The target was an outer membrane protein beta-barrel domain-containing protein.

Target sequence: MRKIFPFILLGMSSSFVHADLASYLPEAKLKNANVSTLNAGAGITQQMAHLQGEWVNPYGIAYAKAGFFINGDNEPAGQVGFRYPVILSGTEKNGYYLGVYGGSLRSKATRNDDKVAYGGGVDLSYVWLNKERISTLSVGLGVGSELHDGNATILERKPLLQIAYTLSVGL

Starting minibinder sequence: QEEKEILELLRSILKVLVKVFKEFIKEYIEDDDDDDDDDEIDKIGAEIALEFLDAVEEALRQQQ

Backbone model:
């Protein structure tokens, strides 16, 4: 069952890569995209469960996330970011985006309380724009603050994988 | 135009980033600890990420 799930996702991704090259434009512009300008939603970003707002503007998608880490003591968390389209296809303007993000990356338990590493990173996203909703799958690498519990390092300053899935609806 | 040159540069940067991401994720899978819950979820996520990165590479090839 688990091996079939990646193949299903890959099949959908393969359909996206067969998009007509003649419809691509060197676009940072998303005017006439069939989607609402302001959108609200929810998602999971690595271990952060959150709500979000997304602003679809002619140059890309700006967003803010607010929620909490679901591991440990549920520390409050947030991120902001921006996605720029690099490969778009069709009239729906679905496609691949290159993005940057910053905010809360990880939460680690200590003897007294959970600590949150803050930082930023870059990500690659596929965004499905639809008049009723925006779906986004993201893979990112970020670097955050080093965390300690006394003399022990519990989170090293090294690249941190971030996988996110979010769903928003038009307001 | 300048916008076309910027987009071509971003696509070139994207090609490099995909290779870097794939290398990191493969090490992430090989270097994981033996923790029950996190290991399975992390491995599933990493496999999804590798499949996603393969799709990005294919899309970049079709831009030529």
């Amino acid at each position: 069952m688990r091996k079939i799930f990646p193949f299903i996702l890959l099949g959908m991704s393969s359909s996206f890569v067969h998009a007509d090259l003649a419809s691509y434009l060197p676009e940072a512009k998303l005017k006439n995209a069939n989607v609402s300008t302001l959108n609200a939603g929810a998602g999971i970003t690595q271990q952060m469960a959150h709500l979000q707002g997304e602003w679809v503007n002619p140059y890309g998608i700006a967003y803010a996330k607010a929620g909490f880490f679901i591991n440990g003591d549920n520390e409050p968390a947030g991120q902001v970011g921006f996605r720029y389209p690099v490969i778009l296809s069709g009239t729906e303007k679905n496609g691949y985006y290159l993005g940057v993000y910053g905010g809360s990356l990880r939460s680690k338990a200590t003897r007294n309380d959970d600590k949150v590493a803050y930082g930023g990173g870059v990500d690659l996203s596929y965004v499905w724009l639809n008049k009723e909703r925006i779906s986004t799958l993201s893979v990112g690498l970020g670097v955050g603050s080093e965390l300690h519990d006394g003399n022990a390092t519990i989170l090293e300053r090294k690249p941190l994988l971030q996988i996110a899935y979010t769903l928003s609806v038009g307001l | 135009q300048e916008e076309k040159e910027i987009l071509e540069l971003l696509r070139s940067i994207l090609k490099v980033l995909v290779k870097v991401f794939k290398e990191f994720i493969k090490e992430y899978i090989e270097d994981d600890d033996d923790d029950d819950d996190d290991d399975e979820i992390d491995k599933i996520g990493a496999e999804i990420a590798l499949e996603f990165l393969d799709a990005v590479e294919e899309a970049l090839r079709q831009q030529q």

All structures and binding effects described here were computed from predicted complexes, and none was measured.

In the first trial, the binder replacement F21R caused predicted affinity to fall steeply. F21, in the binder's first helix, had rested against target V122, L124, V139, G140 and L141, a nonpolar patch of strand surface. With arginine, the complex could not be modeled reliably. A charged group is costly to remove from water, and this patch probably offered little in return. The starting design remained the parent sequence.

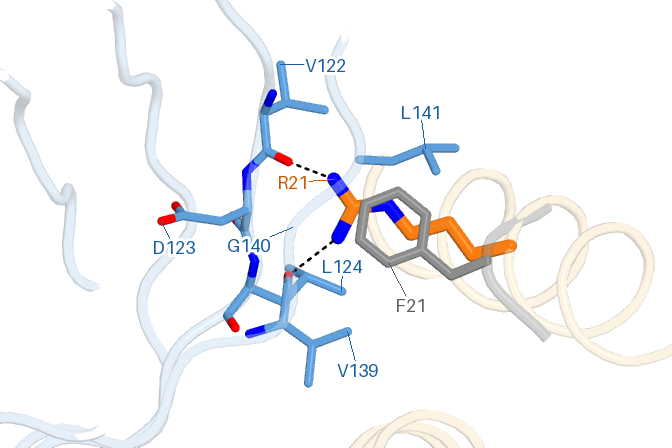
F21R is shown near target V122, L124, V139 and L141, with the old side chain in gray, the new one in orange and target residues in blue. In every panel, a dashed line is a polar contact in that particular model; the description keeps to bonds found in a majority of the models.

F21Q+Y28Q was evaluated next, and its predicted effect on binding was strongly unfavorable. Binder Y28, farther along the same helix, had made no consistent contact with the target, whereas F21 had covered the nonpolar patch. The variant's placement was uncertain. Exchanging the F21 ring for a polar amide was the likelier cause, although this trial could not separate the two replacements.

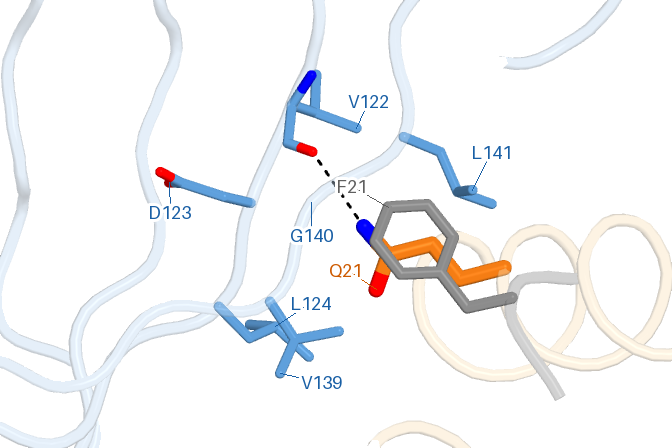
F21Q is shown beside target V122, L124, V139 and L141.

The modeled complex suggested that L7I+L14E+F24R loosened binding relative to the parent sequence. All three positions had made nonpolar contacts from the first helix: L7 with target P26 and V86, L14 with V86 and L124, and F24 with L141 and P159. No dependable binding arrangement emerged. Two new charges facing hydrophobic surface were a plausible cause, but the loss could not be assigned to one replacement.

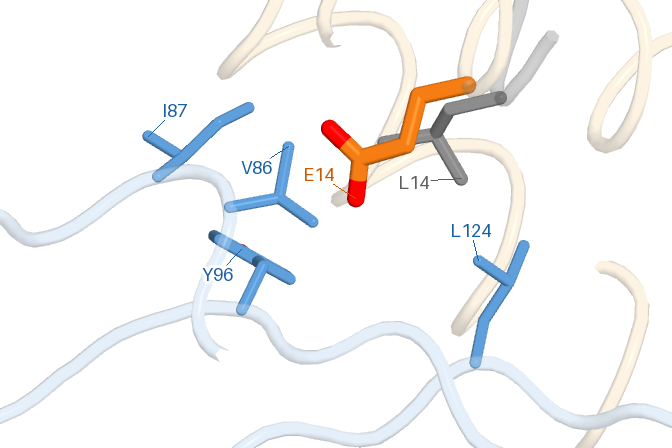
L14E is shown with target V86, I87, Y96 and L124.

The predicted affinity of the A55E+V56L variant rose above that of the parent sequence. In the binder's second helix, position 55 only grazed target Y96, whether as alanine or glutamate. V56 had lain against Y96, and the longer leucine kept that contact while also reaching target L124. Fuller coverage of nonpolar surface may have explained the gain, though neither replacement was tried alone. Both were carried forward.

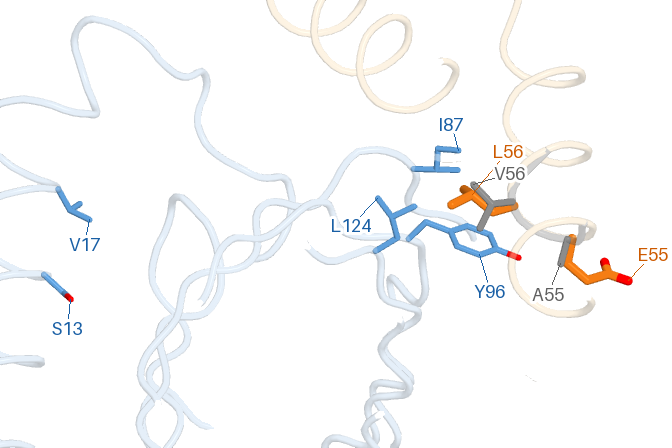
A55E and V56L are shown near target I87, Y96 and L124.

The interaction made by the F52M variant was predicted to lose strength against the new parent sequence. From the second helix, F52 had spanned target Y96, L124, S125, Y126, L137 and V139, of which methionine retained only S125, Y126 and L137. The binder moved, gaining contacts such as its L53 with target V139 but losing others at target P26 and Y96. A narrow, flexible chain apparently covered this site less well than a flat ring.

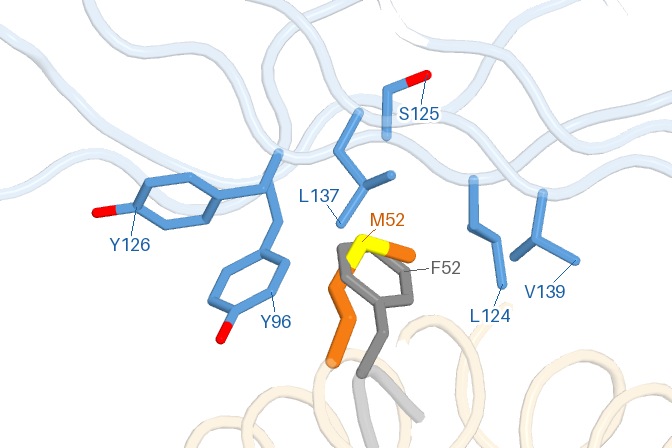
F52M is shown among target Y96, L124, S125, Y126, L137 and V139.

With I13V+V18G, predicted affinity held about level. In the first helix, V13 met target L98, where I13 had lacked a regular partner, and position 18 remained at the fringe of target L124. The binder settled differently, giving up target P26 while adding contacts with V86, I87 and V122. These exchanges may have balanced out, and the parent sequence was kept.

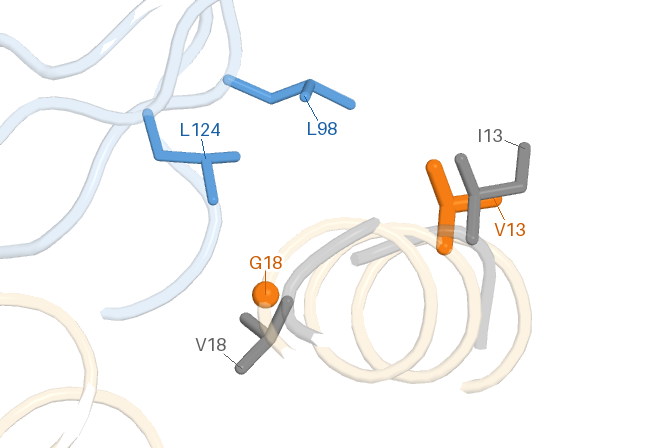
I13V and V18G are shown with target L98 and L124.

F21L+F52N was evaluated for its effect on binding, and the prediction was strongly unfavorable. The parent's two phenylalanines had occupied neighboring sites, both touching target L124 and V139. Leucine preserved nonpolar character with less surface, while asparagine was both smaller and polar. The variant could not be placed with confidence, plausibly because both helices had lost an aromatic anchor, but each replacement's share was unknown.

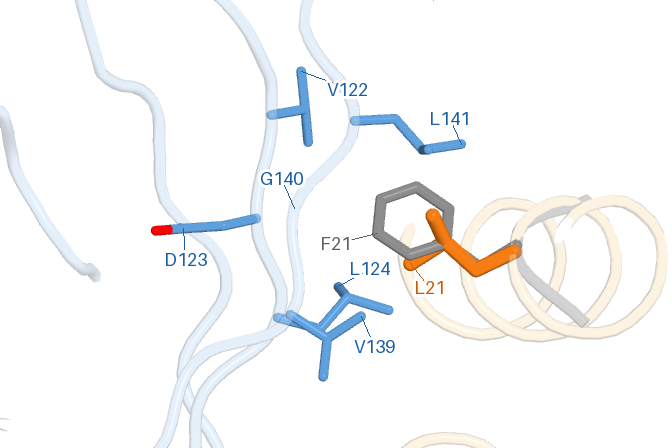
F21L is shown near target L124, V139 and L141, with the variant laid onto the earlier design's pose.

Modeling suggested that F21Q alone greatly loosened binding. The ring had contacted target L124, V139, G140 and L141, and glutamine left no trustworthy model of the complex. This trial showed that F21Q was sufficient for a large predicted loss without Y28Q. Since even an uncharged polar residue fared badly, the site appeared to call for hydrophobic bulk.

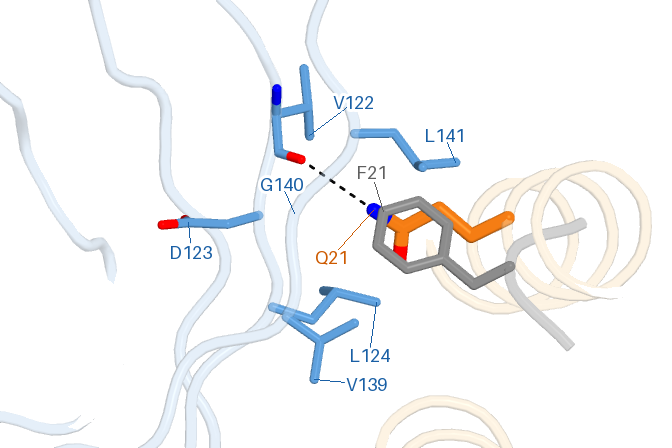
F21Q is shown against target V122, L124, V139 and L141.

The F52Y variant's predicted affinity sank far below that of the parent sequence. Tyrosine kept all the phenylalanine's contacts and added hydrogen bonds to the backbone of target L124, S125 and Y126, while binder Y28 came against target L161. The contacts therefore did not explain the loss. One possibility was that burying a hydroxyl cost more than it returned, because backbone groups in a sheet are usually already paired with one another.

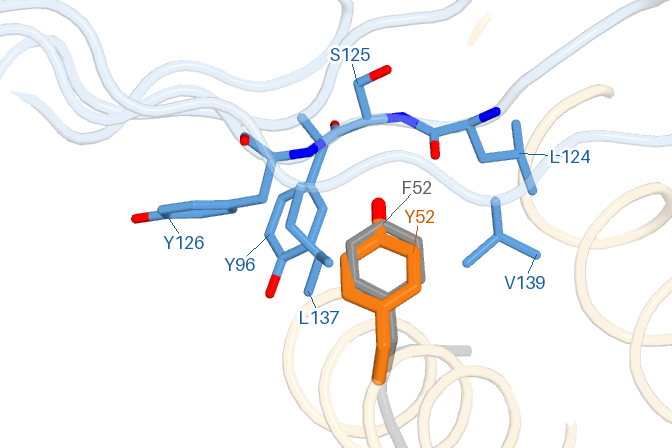
F52Y is shown with target Y96, L124, S125, Y126, L137 and V139.

The interaction made by the E3Y+E55S+L56K variant was predicted to be much weaker than that of the parent sequence. Binder E3, near the start of the first helix, had touched target P26, E55 had been marginal to Y96, and L56 had covered Y96 and L124. The variant's binding geometry was unresolved. Lysine at a hydrophobic contact was a reasonable suspect, though its effect was not isolated.

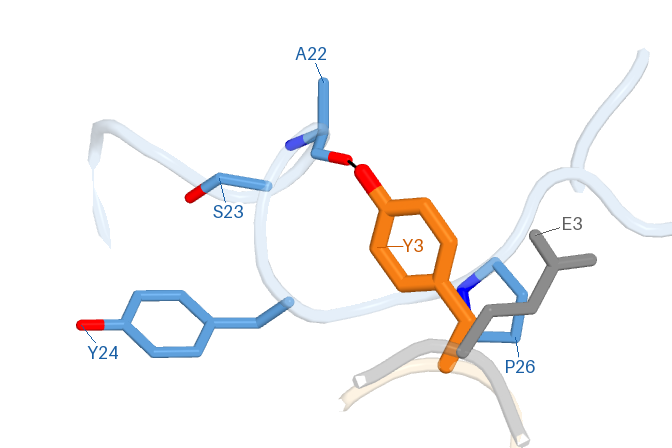
E3Y is shown near target A22, S23, Y24 and P26.

As a result of L7F+F21R+A46W, predicted affinity dropped sharply. Binder L7 had contacted target P26, and A46, in the second helix, had just reached target L161. No reliable complex was obtained. F21R had already produced a large predicted loss in the starting design and could have accounted for this one, so little was learned about the two new aromatic residues.

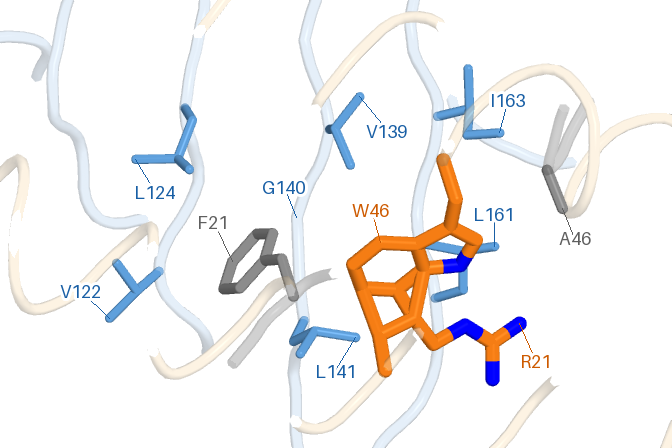
F21R and A46W are shown near target L124, V139, L141, L161 and I163, with the variant laid onto the earlier design's pose.

When I6R+F24I+L60V was evaluated, the predicted effect on binding was favorable. R6 gave up the contact I6 had made with target P26, I24 preserved the contacts of F24 with L141 and P159, and the shorter V60 drew back from I87. The binder repositioned, leaving target P26 and Y84 while its L10, L14 and F21 gained target V86, I87 and V122, respectively. A similar movement had accompanied I13V+V18G without benefit, so it did not fully explain the gain. Position 24 evidently tolerated a nonpolar side chain without a ring. All three replacements entered the parent sequence, with none individually credited.

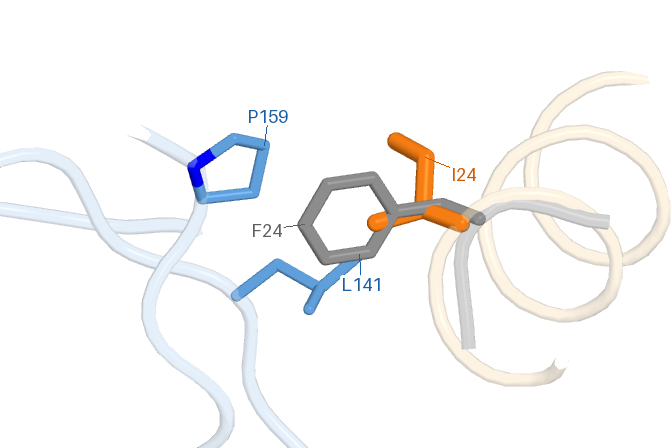
F24I is shown beside target L141 and P159, with the old binder laid onto the new pose.

The modeled complex suggested that L9V left binding essentially unchanged. Neither leucine nor valine at this first-helix position engaged the target consistently, so shortening the side chain presumably removed nothing the interface needed. The replacement was not retained.

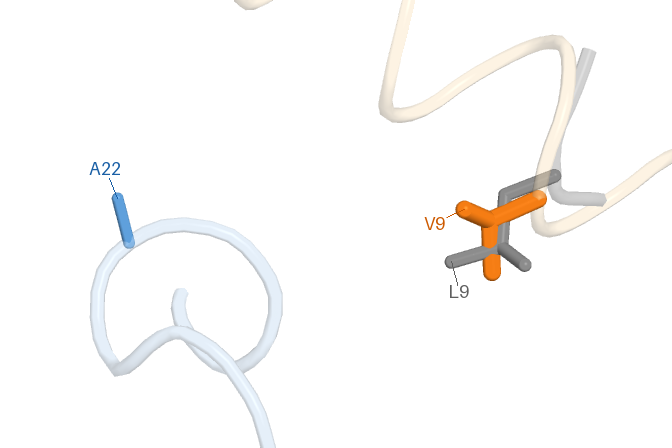
L9V is shown with target A22.

The affinity of the Y28V+D37R variant probably stayed level with that of the parent sequence. Binder Y28 had by then formed hydrogen bonds to the backbone of target P159 and L161 and leaned on L161, whereas valine only skimmed P159. In the binder's acidic loop, D37 had been at the edge of target K108, and arginine found no lasting partner. The binder shifted without a clear predicted penalty, suggesting that the tyrosine's hydrogen bonds were dispensable. The parent sequence stood.

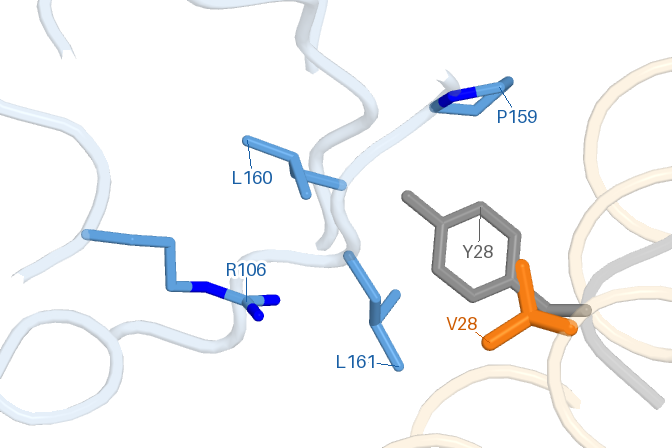
Y28V is shown near target R106, P159, L160 and L161.

The interaction made by the Y28W+A46R+F52M variant lost much of its predicted strength. W28 spread over target L141, P159, L160 and L161 and kept the hydrogen bond to P159, R46 remained peripheral to L161, and M52 lost the contact F52 had made with Y96. As the binder moved, its D38 gained target Q46, Q47 and R106, but its L17 and F21 lost L124 and its L10 lost V86. The added peripheral contacts apparently could not offset a disturbed hydrophobic center. F52M had been unfavorable alone, although the other replacements may have contributed.

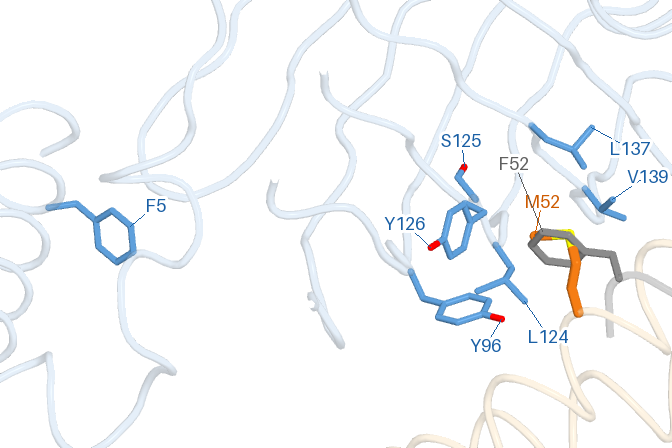
F52M is shown with target Y96, L124, Y126, L137 and V139.

Following D35E+Q63L, predicted affinity was about the same. Binder D35, in the loop, had only brushed target K108, and glutamate made no persistent contact. Near the end of the second helix, leucine met target I87 as glutamine had. A salt bridge appeared between binder R6 and target E27, but these changes at the margins seemed to matter little, and neither replacement was kept.

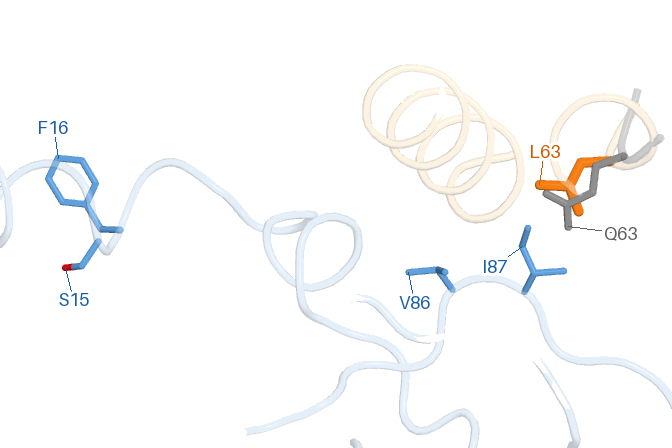
Q63L is shown near target V86 and I87.

I25A was evaluated alone, and its predicted effect on binding was favorable. From the first helix, I25 had contacted target L141 and L161, whereas alanine had no regular contact, and elsewhere binder I41 gained target Q47. These contacts did not readily explain the improvement. The branched side chain may have crowded the interface, or alanine's greater helix propensity may have helped. The variant became the parent sequence.

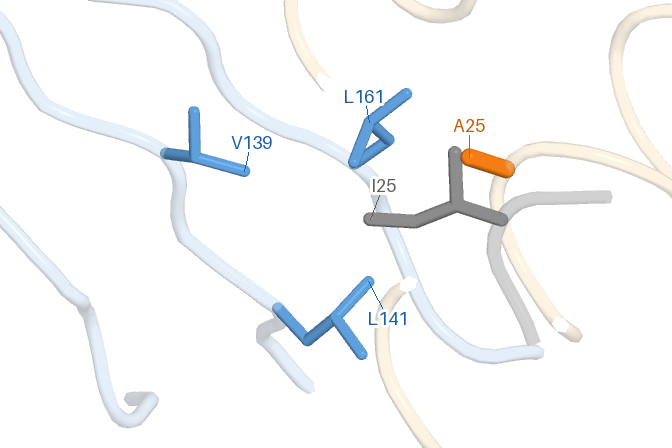
I25A is shown with target V139, L141 and L161.

The modeled complex suggested that R11L+Y28Q+G45L made little difference to binding. Binder L11 reached target I87, where R11 had lacked a stable partner, Q28 kept the contact with L161 but lost the tyrosine's hydrogen bonds, and L45 rested on I163, which glycine had scarcely reached. Other contacts were exchanged, including the loss of the salt bridge between binder D42 and target R106. Gains and losses may have canceled, and the parent sequence was retained.

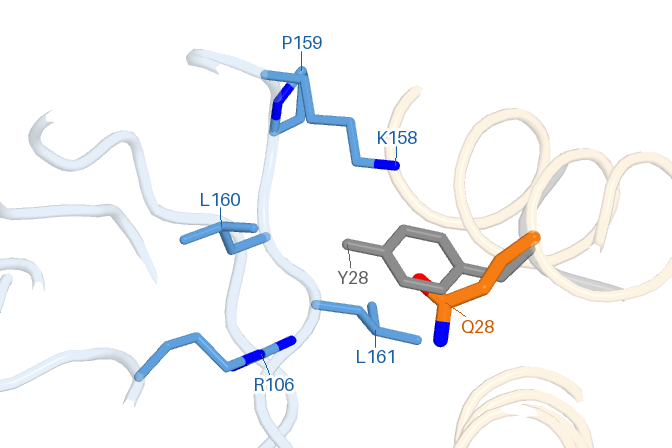
Y28Q is shown near target K158, P159, L160 and L161.

The best design overall carried I6R+F24I+I25A+A55E+V56L+L60V. Its interface was modeled with confidence, and its predicted binding was far better than that of the starting design.

Final sequence: QEEKERLELLRSILKVLVKVFKEIAKEYIEDDDDDDDDDEIDKIGAEIALEFLDELEEAVRQQQ

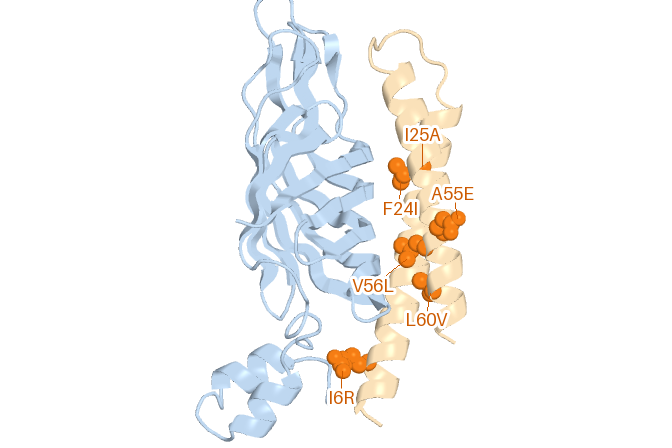
The final complex is shown with the target in pale blue, the binder in pale orange and side chains that differ from the start as orange spheres.

Taken together, the predictions favored a hydrophobic face anchored by two binder phenylalanines, F21 over target L124, V139, G140 and L141, and F52 over target Y96, L124 to Y126, L137 and V139. Around them, the favored design used aliphatic side chains: L10 and L14 at target V86, L17 at L98 and L124, I24 at L141 and P159, and L56 at Y96 and L124. Position 25 did better with alanine than with isoleucine. At the rim, binder D36 and D38 paired with target K108 and D42 with R106, although the value of these salt bridges was never isolated, and variants lacking the hydrogen bonds of binder Y28 could hold level.

The predictions disfavored polar or charged residues at binder position 21, and methionine or even tyrosine at 52. Charges at 14, 24 and 56 also appeared worth avoiding, though they were tried only in combinations. What the models favored on this target was well-fitted nonpolar coverage of its strands, and added contacts or hydrogen bonds did not by themselves improve predicted binding.